# Substitutions in a minibinder against HypA

The target is the hydrogenase maturation factor HypA from Chloroflexota.

Target sequence: MISNPRMRELAAIQSILTKALLQARESNAKRIKSLRVALGEISELDRDSIQKHWDELSRGTPAERAQLHFRLIHAEVQCMACFKKYHPLDGKIHCPHCGSYGAKVLSGEEFYLEAIELDDE

Starting binder sequence: NPKIGKFVLEVEGKEFEIEVQVDGISGEEFIKRFMAEVDKKVPPDMIKNWKFLRRQALIAFRLARRKLRNQ

Backbone model:
């Protein structure tokens, strides 16, 4: 049960690491060279926080020093008043079509592992 | 000064500009400060759904934060 934002961040990053280590183990690889991670642009997690926790959690594992590559997933929301979909803009709180400020997130909150690159050794 | 976000809230045809620090703070701290600024600047009767406003502000914060870090 994950009850606070910091614990959710750590659990999400740990999940990525666990998946990568399992794949490396299944391939008998000694080291992970890099990972590609999908990251939503309105995700609770940000690149700097992910990198910091990754450096801490991966220490002493085959994933230590693995390069993280982020693929950005653009945000899209649906207005709850007029139901038009739009890409939210920084600095704008309201729907550009009707001016309301209630929206359902359709994409942009993702955080998941897409691929790993294993060392040839 | 360098890490203040400007957020435009339009209610009933009137614009309100809300300025809140976006660098180095959590989403929860941002929302606290954002709502304090709204309380100062926007007549309380103009806000019909505070939960929707809170969520839209958080979305705008996350976008602003990410833009700063791409610099």
């Amino acid at each position: 049960m994950i009850s606070n934002p910091r614990m959710r961040e750590l659990a999400a990053i740990q999940s990525i690491l666990t998946k990568a280590l399992l794949q490396a183990r299944e391939s008998n690889a000694k080291r992970i060279k890099s990972l590609r991670v999908a990251l939503g642009e309105i995700s609770e997690l940000d690149r700097d926080s992910i990198q910091k926790h990754w450096d801490e959690l991966s220490r002493g594992t085959p994933a230590e020093r693995a390069q993280l590559h982020f693929r950005l997933i653009h945000a899209e929301v649906q207005c709850m008043a007029c139901f038009k979909k739009y890409h939210p803009l920084d600095g704008k709180i309201h729907c550009p079509h009707c001016g309301s400020y209630g929206a359902k997130v359709l994409s942009g909150e993702e955080f998941y592992l897409e691929a790993i690159e294993l060392d040839d050794e | 000064n360098p890490k203040i976000g400007k957020f435009v809230l339009e209610v009933e045809g009137k614009e309100f500009e809300i300025e809140v620090q976006v660098d180095g703070i959590s989403g929860e701290e941002f929302i606290k400060r954002f709502m304090a600024e709204v309380d100062k600047k926007v007549p309380p009767d103009m806000i019909k759904n505070w939960k929707f406003l809170r969520r839209q502000a958080l979305i705008a914060f996350r976008l602003a934060r990410r833009k700063l870090r791409n610099q």

All structures and effects described here come from a structural model, so they are plausible predictions that no measurement has verified.

## Step 1: Lys67Ala

Substituting Lys67Ala in the binder is predicted to weaken binding greatly. Lys67, in the binder's second helix, forms a salt bridge with Asp90 in a target loop. Alanine is short and uncharged and hardly reaches the aspartate, which suggests that this acidic spot needs a positive partner. The starting design remains the parent sequence.

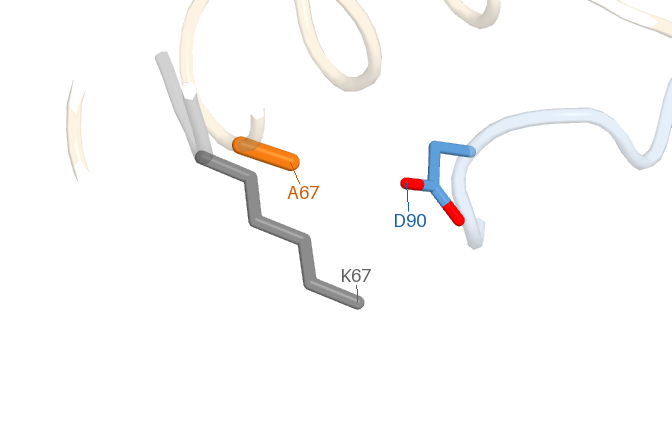
Lys67Ala beside target Asp90, with the old side chain in gray, the new one in orange and target residues in blue. Each close-up shows one of several predicted models, with close polar atoms joined by dashes; the description keeps to bonds found in a majority of the models.

## Step 2: Phe52Leu + Arg65Ala

Phe52Leu + Arg65Ala scores below the parent sequence and is dropped. Both sites lie in the binder's second helix. Leu52 rests against target Tyr101 and Gly102, as the phenylalanine does. Ala65, however, gives up arginine's salt bridge to target Asp46 and its hydrogen bond to the Glu44 backbone. Those lost polar contacts are a plausible cause, though the two substitutions are not separated.

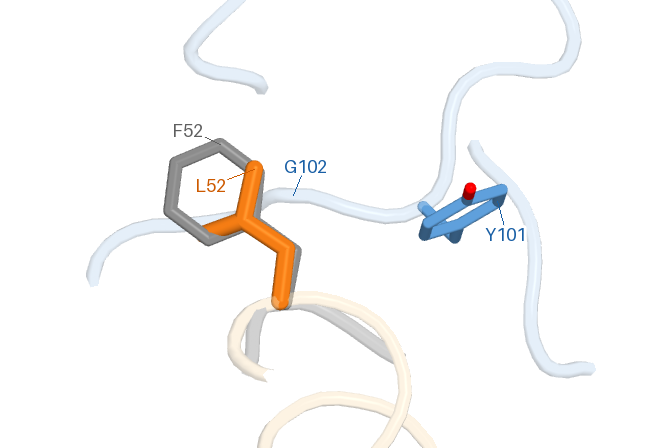
Phe52Leu with target Tyr101 and Gly102.

## Step 3: Asn49Ile + Leu53Tyr

Asn49Ile + Leu53Tyr gives a predicted loss, so the parent sequence stands. In the binder loop before the second helix, both Asn49 and its neighbor Lys48 lose backbone hydrogen bonds to target Tyr101. Tyr53, in the helix, still touches that ring. The binder's first strand gains contacts with Tyr101 but loses some with target Ile93, so either substitution may be shifting the fit around this target loop.

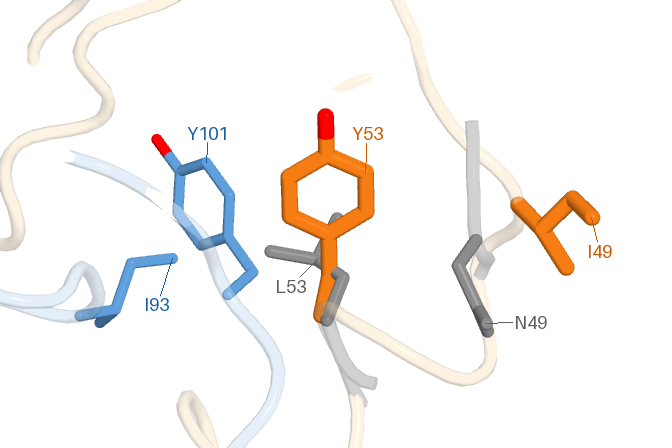
Leu53Tyr and Asn49Ile with target Ile93 and Tyr101.

## Step 4: Val8Thr + Phe52Ala

Val8Thr + Phe52Ala is predicted to boost binding and becomes the parent sequence. Binder position 8, in the first strand, pairs backbone to backbone with target Gly91 and Ile93. Threonine keeps that pairing and adds side-chain contact and a backbone hydrogen bond to target His94.

The small Ala52 leaves target Gly102 but still meets Tyr101. Farther along the binder helix, Gln56 gains a hydrogen bond to the target's Ala103 backbone and Ile59 reaches target Val105. Removing the ring may let the helix settle differently, but this step cannot divide the credit.

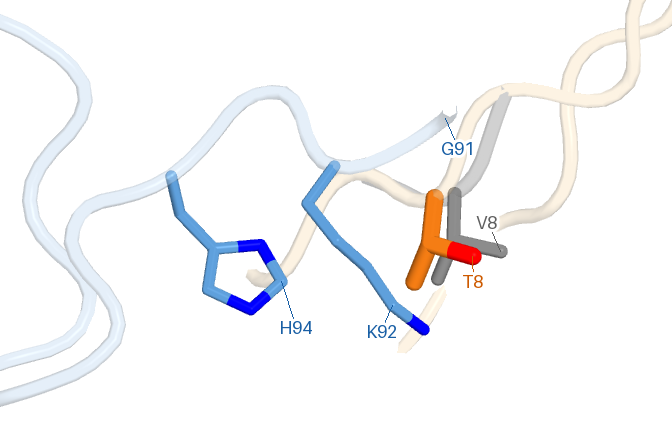
Val8Thr with target Gly91, Lys92 and His94.

## Step 5: Arg65Lys

Arg65Lys scores level with the parent sequence and is not adopted. The binder's lysine preserves the salt bridge with target Asp46 but loses the hydrogen bond to the Glu44 backbone, while binder Arg69 gains a salt bridge to target Asp48. Either basic side chain appears to suit this acidic stretch.

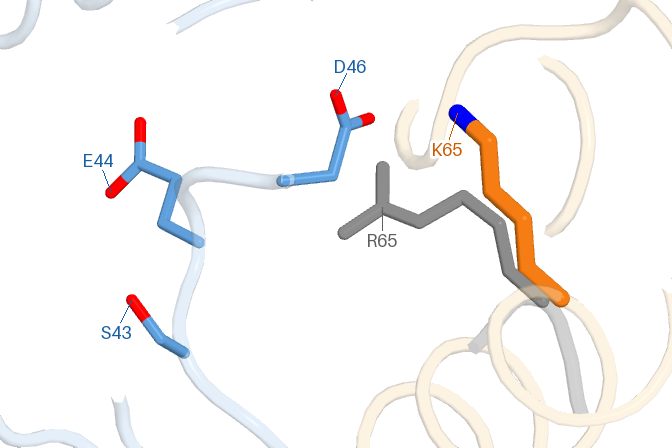
Arg65Lys with target Ser43, Glu44 and Asp46.

## Step 6: Arg55Gln + Arg62Ile

Predicted binding is essentially unchanged by Arg55Gln + Arg62Ile, and the parent sequence stays. In the binder's second helix, Arg55 only grazes target Val105, so glutamine has little to lose. Ile62 forfeits a salt bridge to target Glu109 and a hydrogen bond to the Ile42 backbone, yet still lies along Ile42, Ser43 and Glu44. Covering that loop may matter more than carrying a charge here.

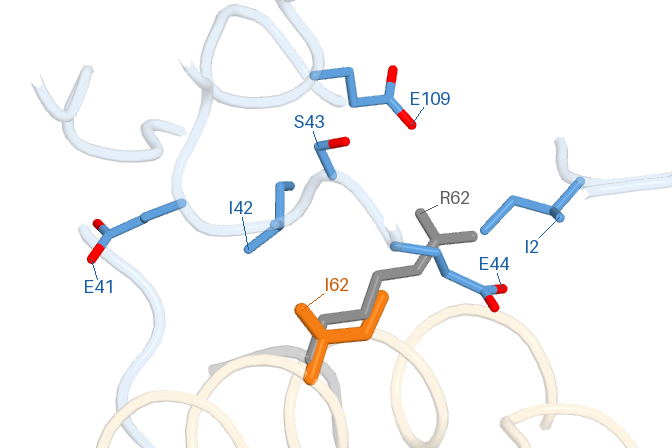
Arg62Ile with target Ile42, Ser43, Glu44 and Glu109.

## Step 7: Gln56Phe + Arg65Glu

Gln56Phe + Arg65Glu is far inferior by the score and is discarded. Binder Gln56 hydrogen-bonds to target Tyr86 and the backbones of Ile93 and Ala103. Phenylalanine touches all three but cannot make those bonds. Binder Glu65 loses its hold on target Glu44 and Asp46 and brings a negative charge toward them. Unsatisfied polar groups and charge repulsion could each contribute.

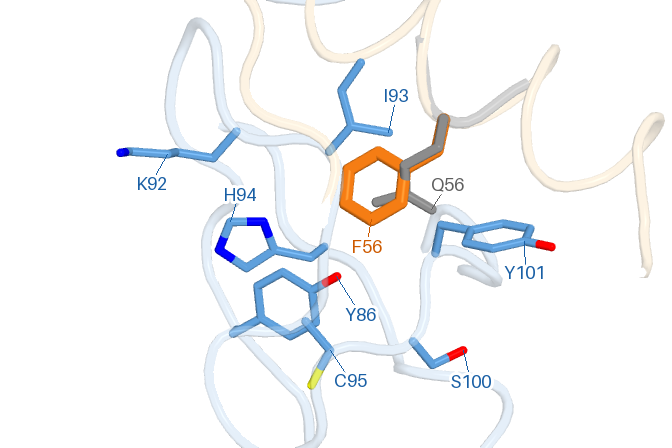
Gln56Phe with target Tyr86, Ile93, His94 and Tyr101.

## Step 8: Thr8Val

The reversion Thr8Val is predicted to diminish binding, so threonine is retained. Valine keeps the binder strand paired with target Gly91 and Ile93, but the contacts with His94 disappear. The two side chains are similar in shape, with a hydroxyl in threonine replacing a methyl, so the more polar one seems better suited beside the histidine. This supports a contribution from Thr8 in step 4.

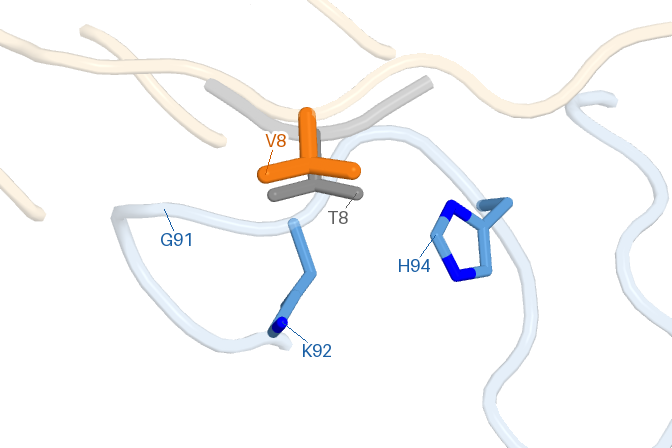
Thr8Val with target Gly91, Lys92 and His94.

## Step 9: Ala64Lys

Ala64Lys brings a predicted gain and is carried forward. Ala64, in the binder's second helix, scarcely meets target Asp90, whereas lysine is long enough to lie against it and form a salt bridge. Binder Arg66 also adds hydrogen bonds to the backbones of target Gly40 and Glu41. As in step 1, positive charge near Asp90 appears to be favored.

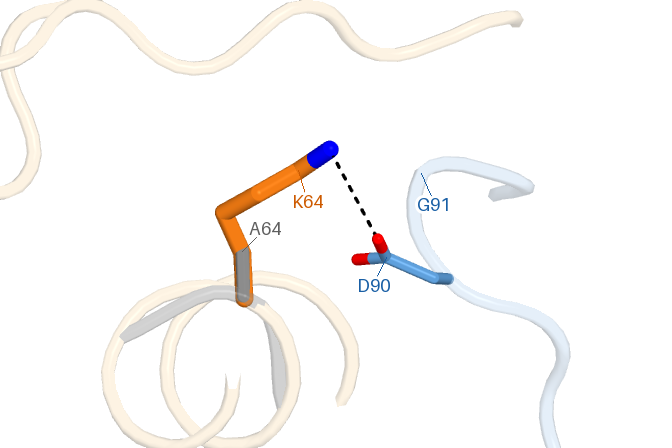
Ala64Lys with target Asp90 and Gly91.

## Step 10: Lys64Arg

Lys64Arg scores about the same as the parent sequence, which keeps its lysine. Arginine makes the same kinds of contact with target Asp90, including the salt bridge. Binder Lys67 also bridges to Asp90, while Arg66 loses the two bonds it acquired in step 9. Reach and positive charge probably count for more at position 64 than the shape of the tip.

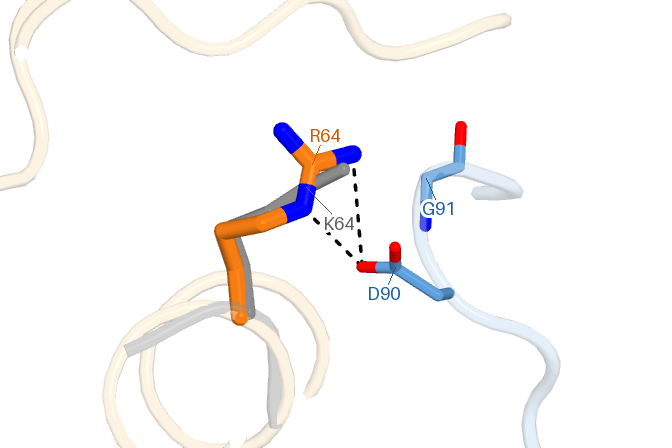
Lys64Arg with target Asp90 and Gly91.

## Step 11: Arg62Gln

Arg62Gln is predicted to be neutral and is not kept. The binder's glutamine stays against target Ile42 and Glu44 but loses the Ser43 contact, the Ile42 backbone hydrogen bond and the Glu109 salt bridge. Binder Arg66 picks up a bond to the target's Ser43 backbone. Together with step 6, this suggests that the bridge to Glu109 is dispensable.

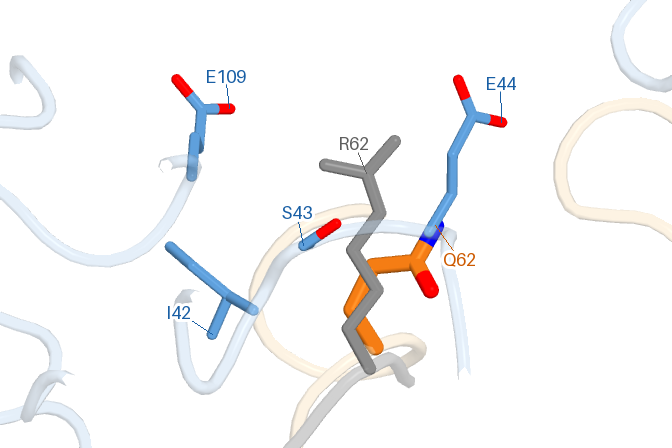
Arg62Gln with target Ile42, Ser43, Glu44 and Glu109.

## Step 12: Glu10Ile + Gln56Arg

Glu10Ile + Gln56Arg is superior by the score and becomes the parent sequence. In the binder strand, Ile10 still touches target His94 but loses a backbone hydrogen bond to it, and neighboring Leu9 now reaches target Tyr101.

Binder Arg56 keeps glutamine's hydrogen bonds to target Tyr86 and the Ile93 backbone, and trades the Ala103 backbone for that of Lys92. Arginine's long stem can lie against target Ile93 and Tyr101 while its tip donates several hydrogen bonds, which plausibly suits this partly polar site. This pair alone does not show which substitution matters.

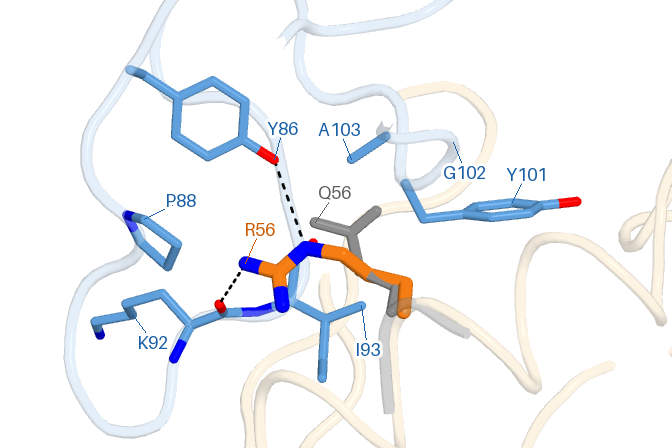
Gln56Arg with target Tyr86, Lys92, Ile93, Tyr101 and Ala103.

## Step 13: Ile10Val + Arg66Gln

Ile10Val + Arg66Gln makes no appreciable difference to the score, leaving the parent sequence in place. Binder Val10 maintains contact with target His94, although Thr8 loses it. In the second helix, Gln66 still meets target Glu41 and Leu72 but gives up Leu39 and the hydrogen bonds to the Gly40, Glu41 and Leu45 backbones. New contacts from binder Arg65 and Arg69 to target Ser43, Asp46 and Asp48 may compensate.

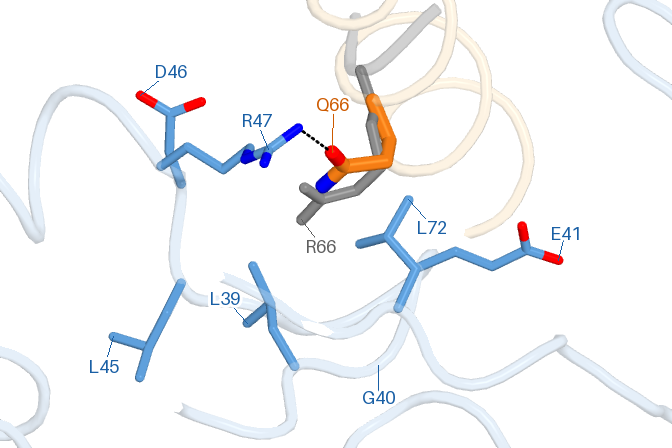
Arg66Gln with target Leu39, Gly40, Glu41, Leu45 and Leu72.

## Step 14: Leu9Trp + Lys64Leu

Leu9Trp + Lys64Leu produces a large predicted loss and is set aside. Binder Trp9 touches target Ile93 and Tyr101 as leucine does, but its strand neighbors slip: Phe7 leaves Ile93 and Thr8 leaves target His94. Binder Leu64 contacts target Asp90 without a salt bridge, although Lys67 forms one. Crowding of the strand, the missing charge or both could be responsible.

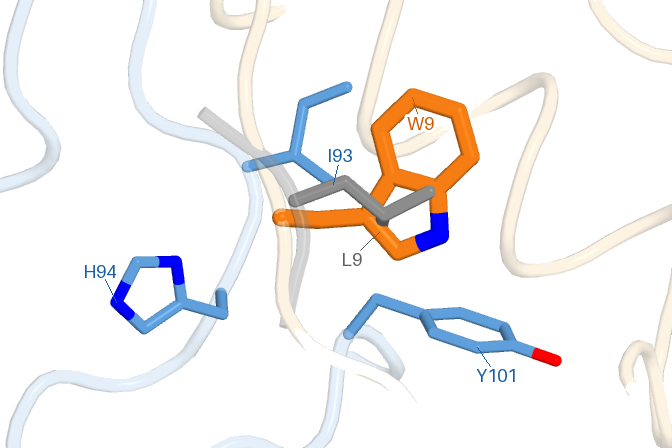
Leu9Trp with target Ile93, His94 and Tyr101.

## Step 15: Ile59Trp

Ile59Trp is predicted to weaken binding, and isoleucine stays. Midway along the binder's second helix, Ile59 fits against a hydrophobic patch of target Ile42, Pro88 and Val105. Tryptophan leaves Pro88 and extends to Val77 and Ala103. Some contacts form elsewhere, but binder Thr8 loses target His94 and binder Asn49 loses its bond to target Tyr101. The large ring may be displacing the binder.

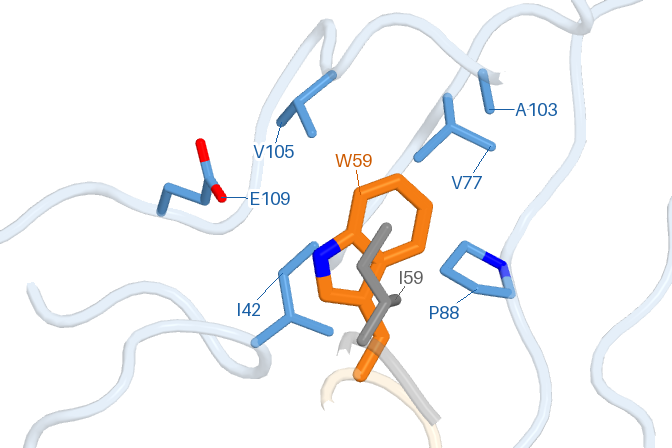
Ile59Trp with target Ile42, Val77, Pro88, Ala103 and Val105.

## Step 16: Ile10Glu

The reversion Ile10Glu scores on a par with the parent sequence and is not adopted. The binder's glutamate touches target His94 just as isoleucine and valine do, so position 10 appears tolerant. Because this undoes one half of step 12 at no evident cost, Arg56 is the likely source of that predicted gain.

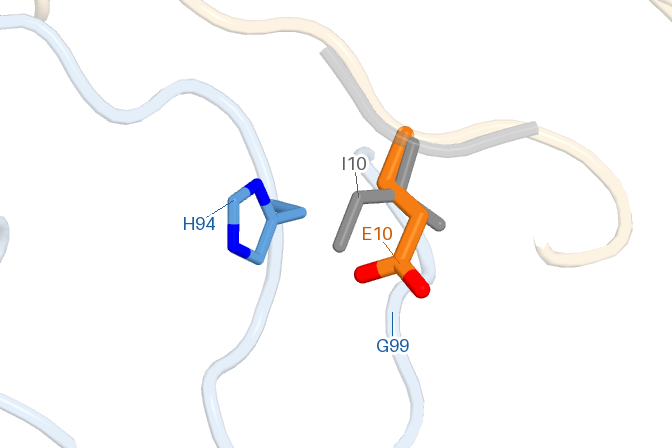
Ile10Glu with target His94 and Gly99.

## Step 17: Thr8Val + Ile47Glu

Thr8Val + Ile47Glu scores far below the parent sequence and is dropped. This time binder Val8 loses even the backbone pairing with target Gly91 and Ile93, and binder Phe7 and Arg56 each lose a contact with Ile93. Ile47, in the binder loop, only brushes target Tyr101, and glutamate makes no lasting contact. Valine alone preserves the pairing in step 8, so Glu47 may add to the disruption, though the parent differs and the contacts do not show how.

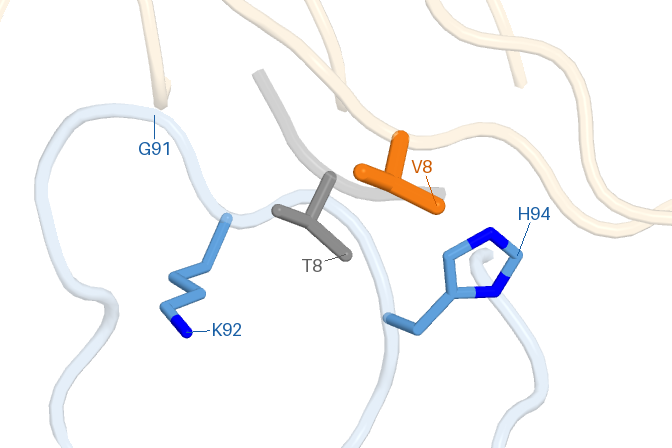
Thr8Val with target Gly91, Lys92 and His94.

## Step 18: Leu9His + Arg69Phe

Leu9His + Arg69Phe is inferior by the score, so the parent sequence is unchanged. Binder His9 still meets target Ile93 and Tyr101, but puts a polar ring against largely nonpolar partners, and Thr8 again loses target His94. Near the end of the binder's second helix, Phe69 abandons arginine's salt bridge with target Asp46. Either change could account for the result.

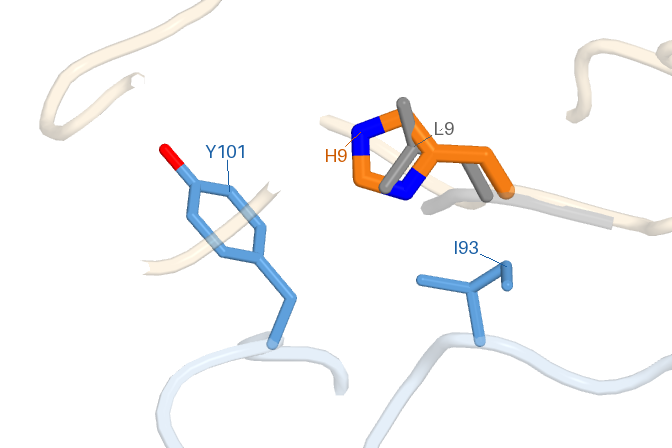
Leu9His with target Ile93 and Tyr101.

## Step 19: Leu53Asn + Arg69Phe

Leu53Asn + Arg69Phe is predicted to diminish binding sharply and is not carried forward. The model cannot place this variant reliably, so its contacts are unknown. In the parent sequence, binder Leu53 leans on target Tyr101 and binder Arg69 pairs with target Asp46. Arg69Phe also occurs in the milder loss of step 18, which hints, without proving it, that a small polar residue is a poor replacement for Leu53.

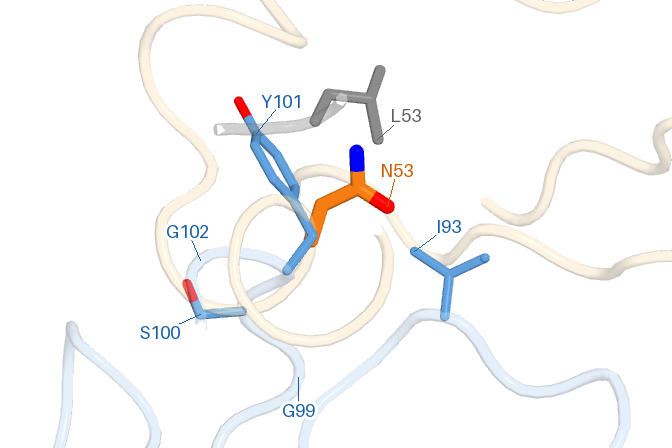
Leu53Asn, laid onto the parent's pose, with target Ile93, Tyr101 and Gly102.

## The resulting design

The best design overall is the one from step 12, carrying Val8Thr + Glu10Ile + Phe52Ala + Gln56Arg + Ala64Lys. It scores far above the starting design, and its interface is predicted with confidence.

Final binder sequence: NPKIGKFTLIVEGKEFEIEVQVDGISGEEFIKRFMAEVDKKVPPDMIKNWKALRRRALIAFRLKRRKLRNQ

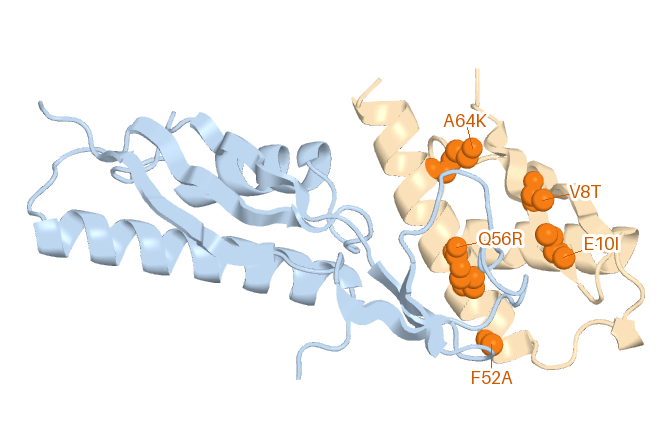
The final complex, with the target in pale blue, the binder in pale orange and side chains that differ from the start as orange spheres.

## What HypA wants from a binder

The predictions favor a binder that grips the target loop around Ile93 with both a strand and a helix. In the strand, binder position 8 pairs with the Gly91 and Ile93 backbones, and threonine is preferred over valine beside target His94. In the helix, binder position 56 favors a long hydrogen-bond donor, with arginine reaching target Tyr86 and the Lys92 and Ile93 backbones.

Medium-sized aliphatic side chains appear to suit the nonpolar surfaces: binder Leu9 against target Ile93 and Tyr101, Leu53 against Tyr101, and Ile59 against Ile42, Pro88 and Val105. Alanine suffices at binder position 52.

Toward the end of the helix, the predictions favor positive charge. Target Asp90 is served by binder Lys67 and by lysine or arginine at 64, while the acidic stretch around target Asp46 suits basic residues at binder positions 65 and 69. Binder positions 10, 55, 62 and 66 tolerate the alternatives tried.

The clearest things to avoid are alanine at binder position 67, valine at 8 and tryptophan at 59. On weaker evidence from paired substitutions, the predictions also disfavor aromatic rings at 9 and 56, replacing Leu53 or the loop residues Ile47 and Asn49, and removing the positive charge at 64, 65 or 69.